Biochemist: The site on this Enterobacter ArsR/SmtB family transcription factor is mostly helical, with greasy side chains set among acids, bases and serines. How does an antibody Fv cover the nonpolar parts without stranding the polar ones?

The target is: MDNAEKHLYSQMGSIARLLGNGHRMEILVHLAEKDLSVNILSALTGLSINNISKHLQTLRHGNFVLCQKKGRSNIYKLADDSIKSFLTSLRFFVESDNGAKDK

The starting Fv, numbered sequentially along each chain, is: VH: EVQLQQSGAELVRPGASVKLSCTTSGFTFGSYYIHWVKQRPEQGLEWIGRLNMGRRSTKYDPKFQGKATITVDTSSNTAYLHLSSLTSEDTAVYYCDGFQPSDPPTYWGPGTSVTVSS VL: DIVMTQSPSSLTVTTGEKVTMTCKSSQSLLSSAWLSLTFTWYQQKPGQSPKLLIYWASTRASGVPDRFTGSGSGTDFTLSISGVQAEDLAVYYCQNRSSRSATFGAGTKLELK

A model of the two together, with the target as the first chain:
Amino acid sequence: MDNAEKHLYSQMGSIARLLGNGHRMEILVHLAEKDLSVNILSALTGLSINNISKHLQTLRHGNFVLCQKKGRSNIYKLADDSIKSFLTSLRFFVESDNGAKDK
Amino acid sequence: EVQLQQSGAELVRPGASVKLSCTTSGFTFGSYYIHWVKQRPEQGLEWIGRLNMGRRSTKYDPKFQGKATITVDTSSNTAYLHLSSLTSEDTAVYYCDGFQPSDPPTYWGPGTSVTVSS
Amino acid sequence: DIVMTQSPSSLTVTTGEKVTMTCKSSQSLLSSAWLSLTFTWYQQKPGQSPKLLIYWASTRASGVPDRFTGSGSGTDFTLSISGVQAEDLAVYYCQNRSSRSATFGAGTKLELK
Repeated sequence: MDNAEKHLYSQMGSIARLLGNGHRMEILVHLAEKDLSVNILSALTGLSINNISKHLQTLRHGNFVLCQKKGRSNIYKLADDSIKSFLTSLRFFVESDNGAKDK
Repeated sequence: EVQLQQSGAELVRPGASVKLSCTTSGFTFGSYYIHWVKQRPEQGLEWIGRLNMGRRSTKYDPKFQGKATITVDTSSNTAYLHLSSLTSEDTAVYYCDGFQPSDPPTYWGPGTSVTVSS
Repeated sequence: DIVMTQSPSSLTVTTGEKVTMTCKSSQSLLSSAWLSLTFTWYQQKPGQSPKLLIYWASTRASGVPDRFTGSGSGTDFTLSISGVQAEDLAVYYCQNRSSRSATFGAGTKLELK
């Protein structure tokens, strides 16, 4: 296995760890619908502003979200449309397995 | 490039059965779905059901339970729609469309006309 | 099962006018945010197969003119056509496409005066 392939697997593992949190997945889904502030994400998720801010910082470090200042507010958005494809694929995967189990 | 080809027009008698085909090409490897859609003359689109090509699993709209059955031949990338106990209500154009969750645009076949007449 | 309710059923306009039509979903799964990822608009011209216009509620498919705009969130979605042209004569359908169902709205027929 060459070094480039080892690096790819390491990067994939790092991304999977960042996404291995249900709150961060929920935040990404809300941001797929529209660009949102920390305050609105806090209201939608029921998490504190501090918790949302920490999750958003983690997601921003992983390049899942971008932050733009608009006046006094920080507005977050998905970094790329490929994240929408990923969320959709993951949901279809999860629901297909759950469908078999639920019957 | 993704393409869907559908079988030719069918003229059938009431009470008979018919088998329509939809052959796909150009989908990337992975799970993709074939949906069957009914459209009666001058009417809207009705979803019949769908097939997951990779898992060979199906789901149907409840009103087509017992009327429609979707099967697959994976060696030829062909999905089939079986319609049984045909009545005049089954006279329609039947479309297949293709969908992958990882590549959200949908691709449509040209449709197959089924006419049920005495 | 999800019901998609489109309105109006038909519109009659002149070329150059702005047209707006709506689609409401009867159900949000666990969160209505997911509807934007499964919500689709189609155009069907007479004698043709349906053509994809908009996916992810607001993303135009390749080759779709800028005059078509999809918007909305939650369970309420809108398709707008700014400056309607003669080739826009069609029936427009919304659809929610999930792993469990792919229900269509009844359609909005666009006619020209």

Structural biologist: All structures here are modelled, and all binding effects are predicted from them, not measured. At the start, heavy-chain Y33, F99 and P101 gather around target F92. Light-chain W34 and L37 share target L87, and light-chain W56 lies against target D81, K84 and S85.

Biochemist: The first candidate is heavy-chain F99Y, in CDR-H3.

Structural biologist: It is predicted to be neutral. Either ring rests against target F92, and the added hydroxyl finds no partner. F99 stays.

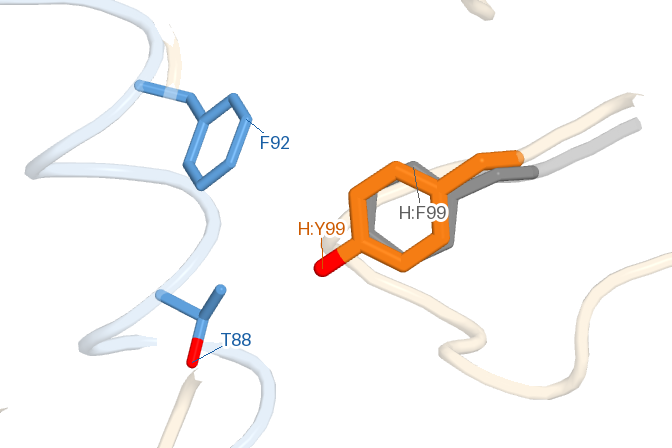
Heavy-chain F99Y near target T88 and F92, with the old side chain gray, the new one orange and target residues blue. The close-ups each come from a single predicted structure, whose polar contacts are dashed; the description keeps to bonds found in a majority of the models.

Biochemist: What about light-chain S32T, in CDR-L1?

Structural biologist: Predicted affinity is essentially unchanged. Serine and threonine both just graze target E33, so the extra methyl seems to add little. We keep S32.

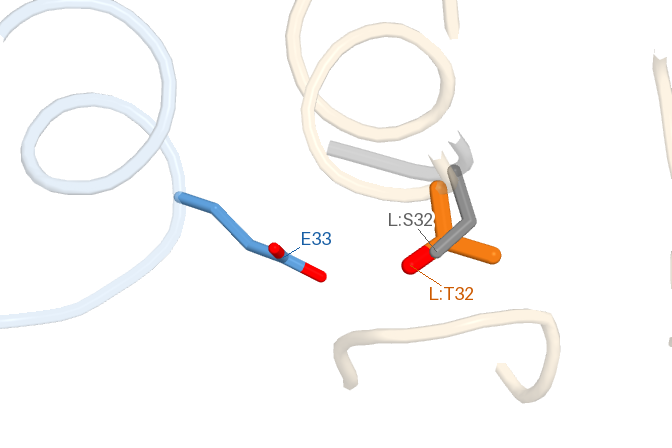
Light-chain S32T beside target E33.

Biochemist: And heavy-chain S102F in CDR-H3, with light-chain W34F in CDR-L1?

Structural biologist: The calculation strongly disfavors the pair. S102 had a backbone hydrogen bond to target S89, while W34 covered target V29, L87 and R91. The candidate cannot be placed reliably. Added bulk at one position or a smaller ring at the other could be responsible, and neither is kept.

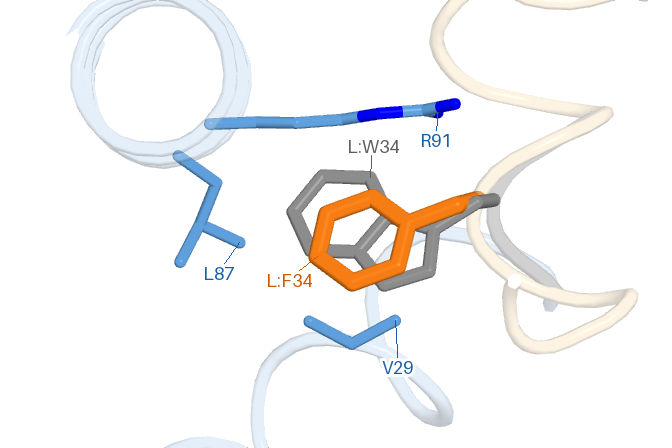
Light-chain W34F with target V29, L87 and R91.

Biochemist: Next come light-chain A33R in CDR-L1 and S98A in CDR-L3.

Structural biologist: Predicted affinity decreases, so both are dropped. Arginine retains alanine's contacts with target V29 and H30 and forms a salt bridge to target E26, but leaves target E33. Position 98, already marginal, still brushes target F92 but no longer R91. A new salt bridge does not guarantee a gain, perhaps because pairing charges costs them water.

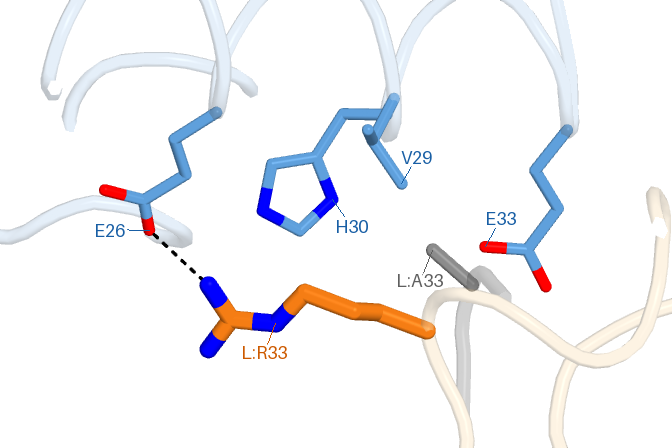
Light-chain A33R with target E26, V29, H30 and E33.

Biochemist: How does light-chain R100N, in CDR-L3, fare?

Structural biologist: It is predicted to be beneficial, and this candidate becomes the working design. Neither residue touches the target consistently, so the contacts offer no explanation. An effect on loop shape or charge is possible.

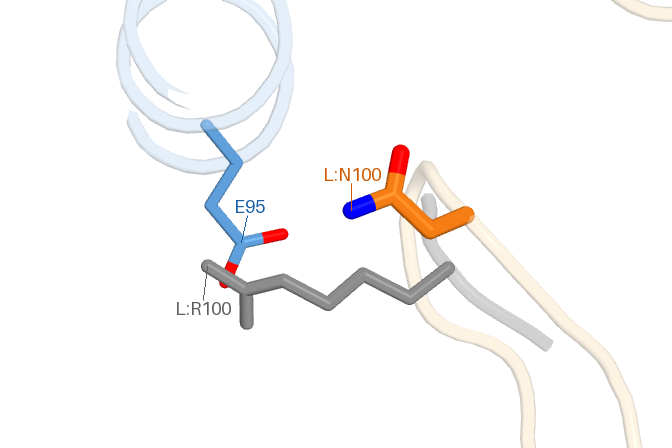
Light-chain R100N near target E95.

Biochemist: Now heavy-chain P101F in CDR-H3, plus light-chain T38P in CDR-L1.

Structural biologist: Predicted affinity falls sharply. P101 sat against target T88, S89 and F92, and T38 also touched F92. No dependable binding arrangement emerges afterward. Removing one proline and introducing another could reshape both loops, though their effects cannot be separated. The working design stands.

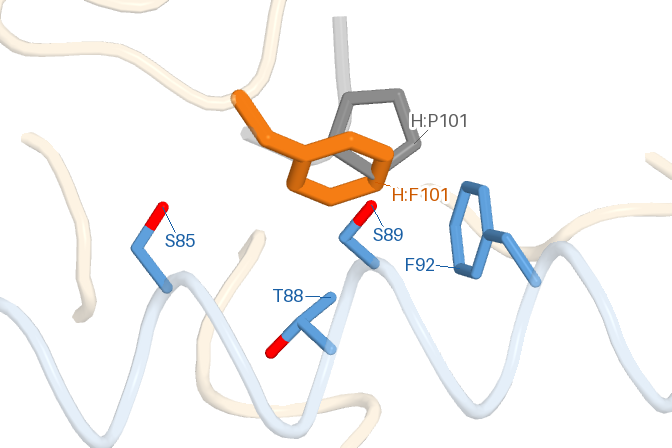
Heavy-chain P101F with target S85, T88, S89 and F92.

Biochemist: What of light-chain L37H in CDR-L1 and W56Q in CDR-L2?

Structural biologist: Together they are predicted to be highly deleterious and are discarded. L37 nestled among target A32, K84 and L87, and W56 spanned target D81, K84 and S85. The candidate's placement is too uncertain to read new contacts. Both replacements are more polar, and plausibly cover L87 and the hydrocarbon stem of K84 less well.

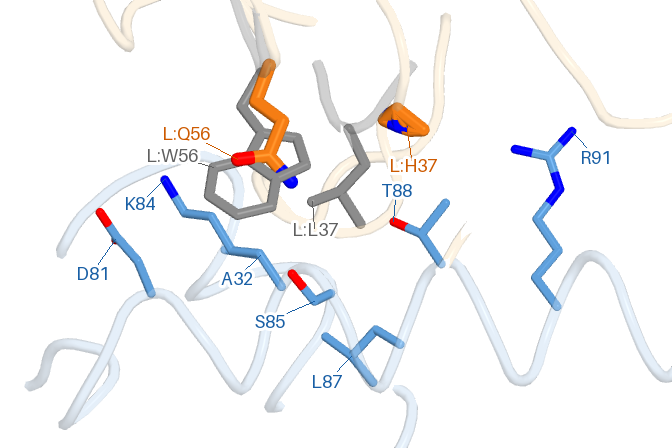
Light-chain L37H and W56Q laid onto the earlier design's pose, with target A32, D81, K84, S85, L87, T88 and R91.

Biochemist: Take heavy-chain K59Q in CDR-H2, with light-chain A33Y.

Structural biologist: This candidate is heavily disfavored by the calculation and set aside. Position 59 has no lasting target contact either way. Tyrosine keeps only target H30 of alanine's three partners. Heavy-chain P101 also loses target F92, heavy-chain S102 its bond to target S89, and light-chain S36 its contact with target E33. The ring may push the Fv out of position, but it is not tested alone.

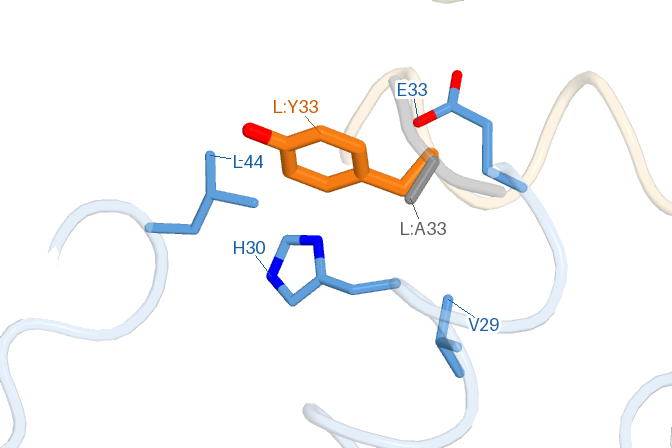
Light-chain A33Y with target V29, H30, E33 and L44.

Biochemist: And heavy-chain Y33L, in CDR-H1?

Structural biologist: Predicted affinity goes down, so Y33 stays. Leucine still meets target F92, and light-chain L37 gains target T88. However, heavy-chain P101 loses T88, heavy-chain S102 its bond to target S89, and light-chain W56 its contact with target D81. A flat aromatic ring may seat F92 in a way that hydrophobicity alone cannot.

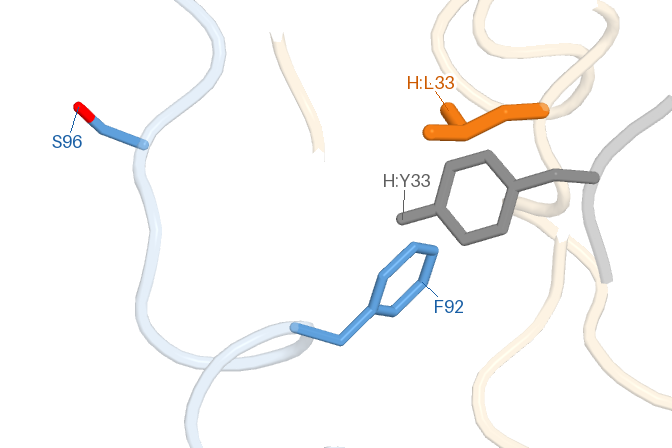
Heavy-chain Y33L with target F92 and S96.

Biochemist: What happens with light-chain S99P, in CDR-L3?

Structural biologist: The calculation favors it, and it joins R100N in the working design. Serine touched target F92 and hydrogen-bonded to target E95. Proline gives up that bond but fits against target R91, F92 and E95. Heavy-chain R50 and N52 gain hydrogen bonds to target S96, and heavy-chain R55 gains one to the target F93 backbone. A stiffer loop may help both chains settle.

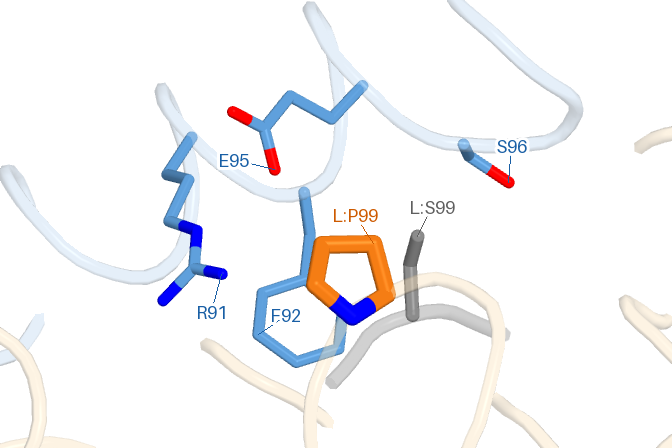
Light-chain S99P with target R91, F92, E95 and S96.

Biochemist: Consider heavy-chain Y33R.

Structural biologist: It is predicted to be deleterious. Tyrosine by now both touches target F92 and hydrogen-bonds to target S96. Arginine stays against F92 and bonds to its backbone, while heavy-chain F29 also reaches F92. But the S96 bond goes, along with the three that CDR-H2 just gained. As with leucine, losing the ring appears to unsettle other contacts. Tyrosine remains.

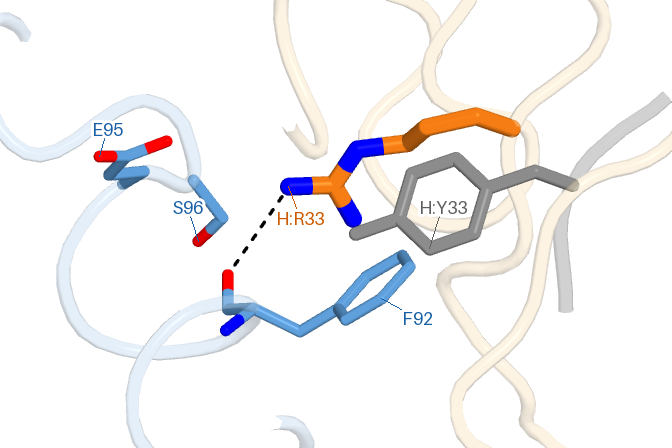
Heavy-chain Y33R with target F92, E95 and S96.

Biochemist: How about heavy-chain R55P in CDR-H2, with light-chain A33H?

Structural biologist: Predicted affinity drops, and neither is adopted. R55 hydrogen-bonded to the backbone of target F93 and S96 and formed a salt bridge with target D97. Proline, lacking donors and charge, merely skims D97. Histidine retains target V29 and H30 but loses target E33. Light-chain N100 also loses the contacts it had acquired with target S96 and D97. Either mutation could contribute.

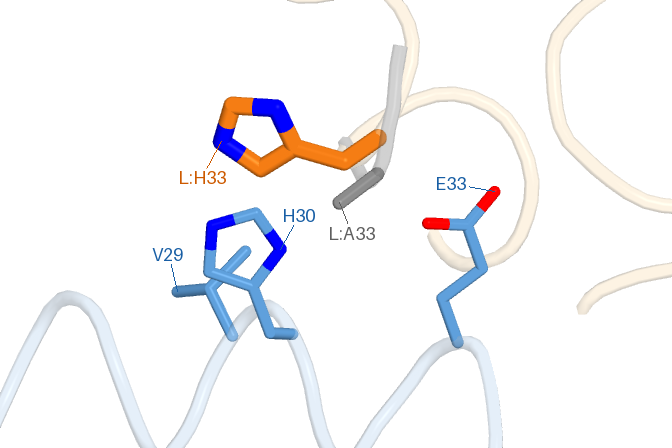
Light-chain A33H with target V29, H30 and E33.

Biochemist: And light-chain S98L?

Structural biologist: The predicted effect is neutral. Leucine, like serine, only fringes target R91 and F92, so its extra hydrocarbon probably buries little. S98 is retained.

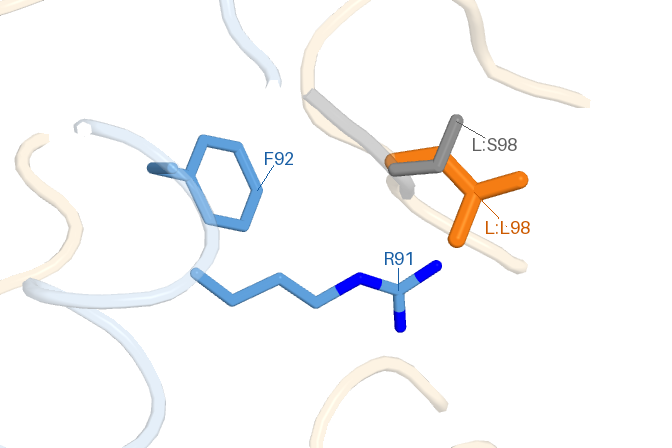
Light-chain S98L near target R91 and F92.

Biochemist: Then light-chain A33G and S36I, both in CDR-L1?

Structural biologist: Predicted affinity increases, and both enter the working design. Glycine withdraws from target H30 and only lightly touches target V29 and E33. Isoleucine lies against E33 as serine did, with more nonpolar surface to offer. Light-chain S32 now hydrogen-bonds to E33, and the heavy-chain P101 backbone to target S89. Light-chain S73 leaves E33, and heavy-chain S102 loses a backbone bond to target S85. The loop may sit more comfortably, but the credit belongs to the pair.

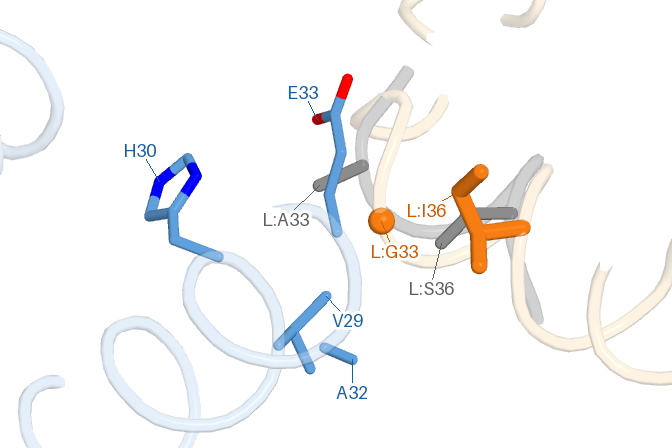
Light-chain A33G and S36I with target V29, H30, A32 and E33.

Biochemist: What about heavy-chain N52H in CDR-H2, with light-chain W34N?

Structural biologist: The calculation disfavors them by a wide margin, so both are rejected. Histidine loses asparagine's bond to target S96. At light-chain 34, a backbone hydrogen bond to target R91 replaces tryptophan's broad contact with target V29, L87 and R91. Heavy-chain R50 and R55 lose their bonds to S96, and R55 its bond to target F93. Regained contacts, from heavy-chain S102 and light-chain T38 and S73, apparently cannot offset damage in two regions.

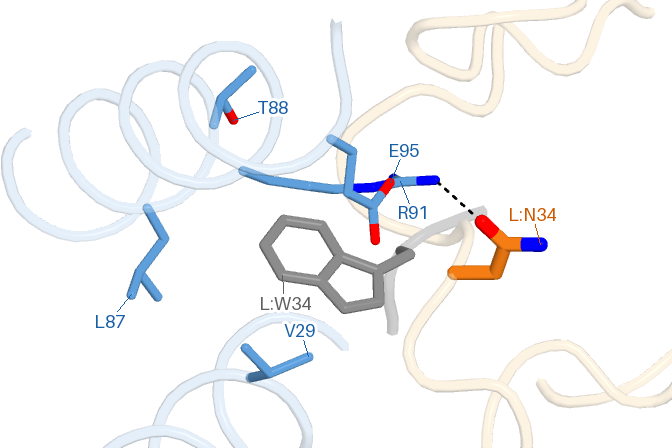
Light-chain W34N with target V29, L87, T88, R91 and E95.

Biochemist: Which design comes out best?

Structural biologist: The one carrying light-chain A33G, S36I, S99P and R100N. The calculation favors it greatly over the start, and its interface is modelled with confidence.

Its sequence is: VH: EVQLQQSGAELVRPGASVKLSCTTSGFTFGSYYIHWVKQRPEQGLEWIGRLNMGRRSTKYDPKFQGKATITVDTSSNTAYLHLSSLTSEDTAVYYCDGFQPSDPPTYWGPGTSVTVSS VL: DIVMTQSPSSLTVTTGEKVTMTCKSSQSLLSSGWLILTFTWYQQKPGQSPKLLIYWASTRASGVPDRFTGSGSGTDFTLSISGVQAEDLAVYYCQNRSPNSATFGAGTKLELK

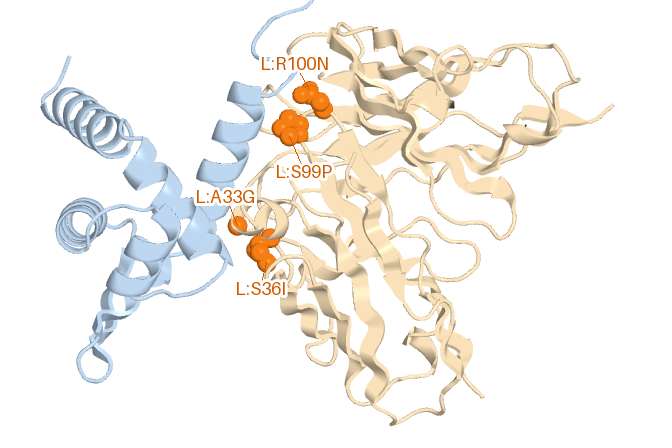
The whole final complex, target pale blue and binder pale orange, with side chains that differ from the start as orange spheres.

Biochemist: So what does this target want from a binder?

Structural biologist: The predictions favor rings around target F92: heavy-chain Y33, an aromatic at heavy-chain 99, and proline at light-chain 99. Heavy-chain P101 covers neighboring target T88 and S89. Light-chain W34, L37 and W56 supply broad nonpolar surfaces from target V29 and L87 across to K84, although these four residues are only ever mutated in pairs.

The target loop at S96 and D97 suits hydrogen-bonding partners and some positive charge, supplied by heavy-chain Y33, R50, N52, R55 and S57, with asparagine favored over arginine at light-chain 100. Near target E33, the preferred combination is light-chain G33 with I36, alongside hydrogen bonds from light-chain S32 and the G74 backbone.

The predictions argue against replacing heavy-chain Y33 with leucine or arginine, stripping the loop's polar partners, or making the nonpolar light-chain contacts smaller or more polar. Bulk at light-chain 33 also looks best avoided, since every candidate carrying it is disfavored, though each has a second mutation.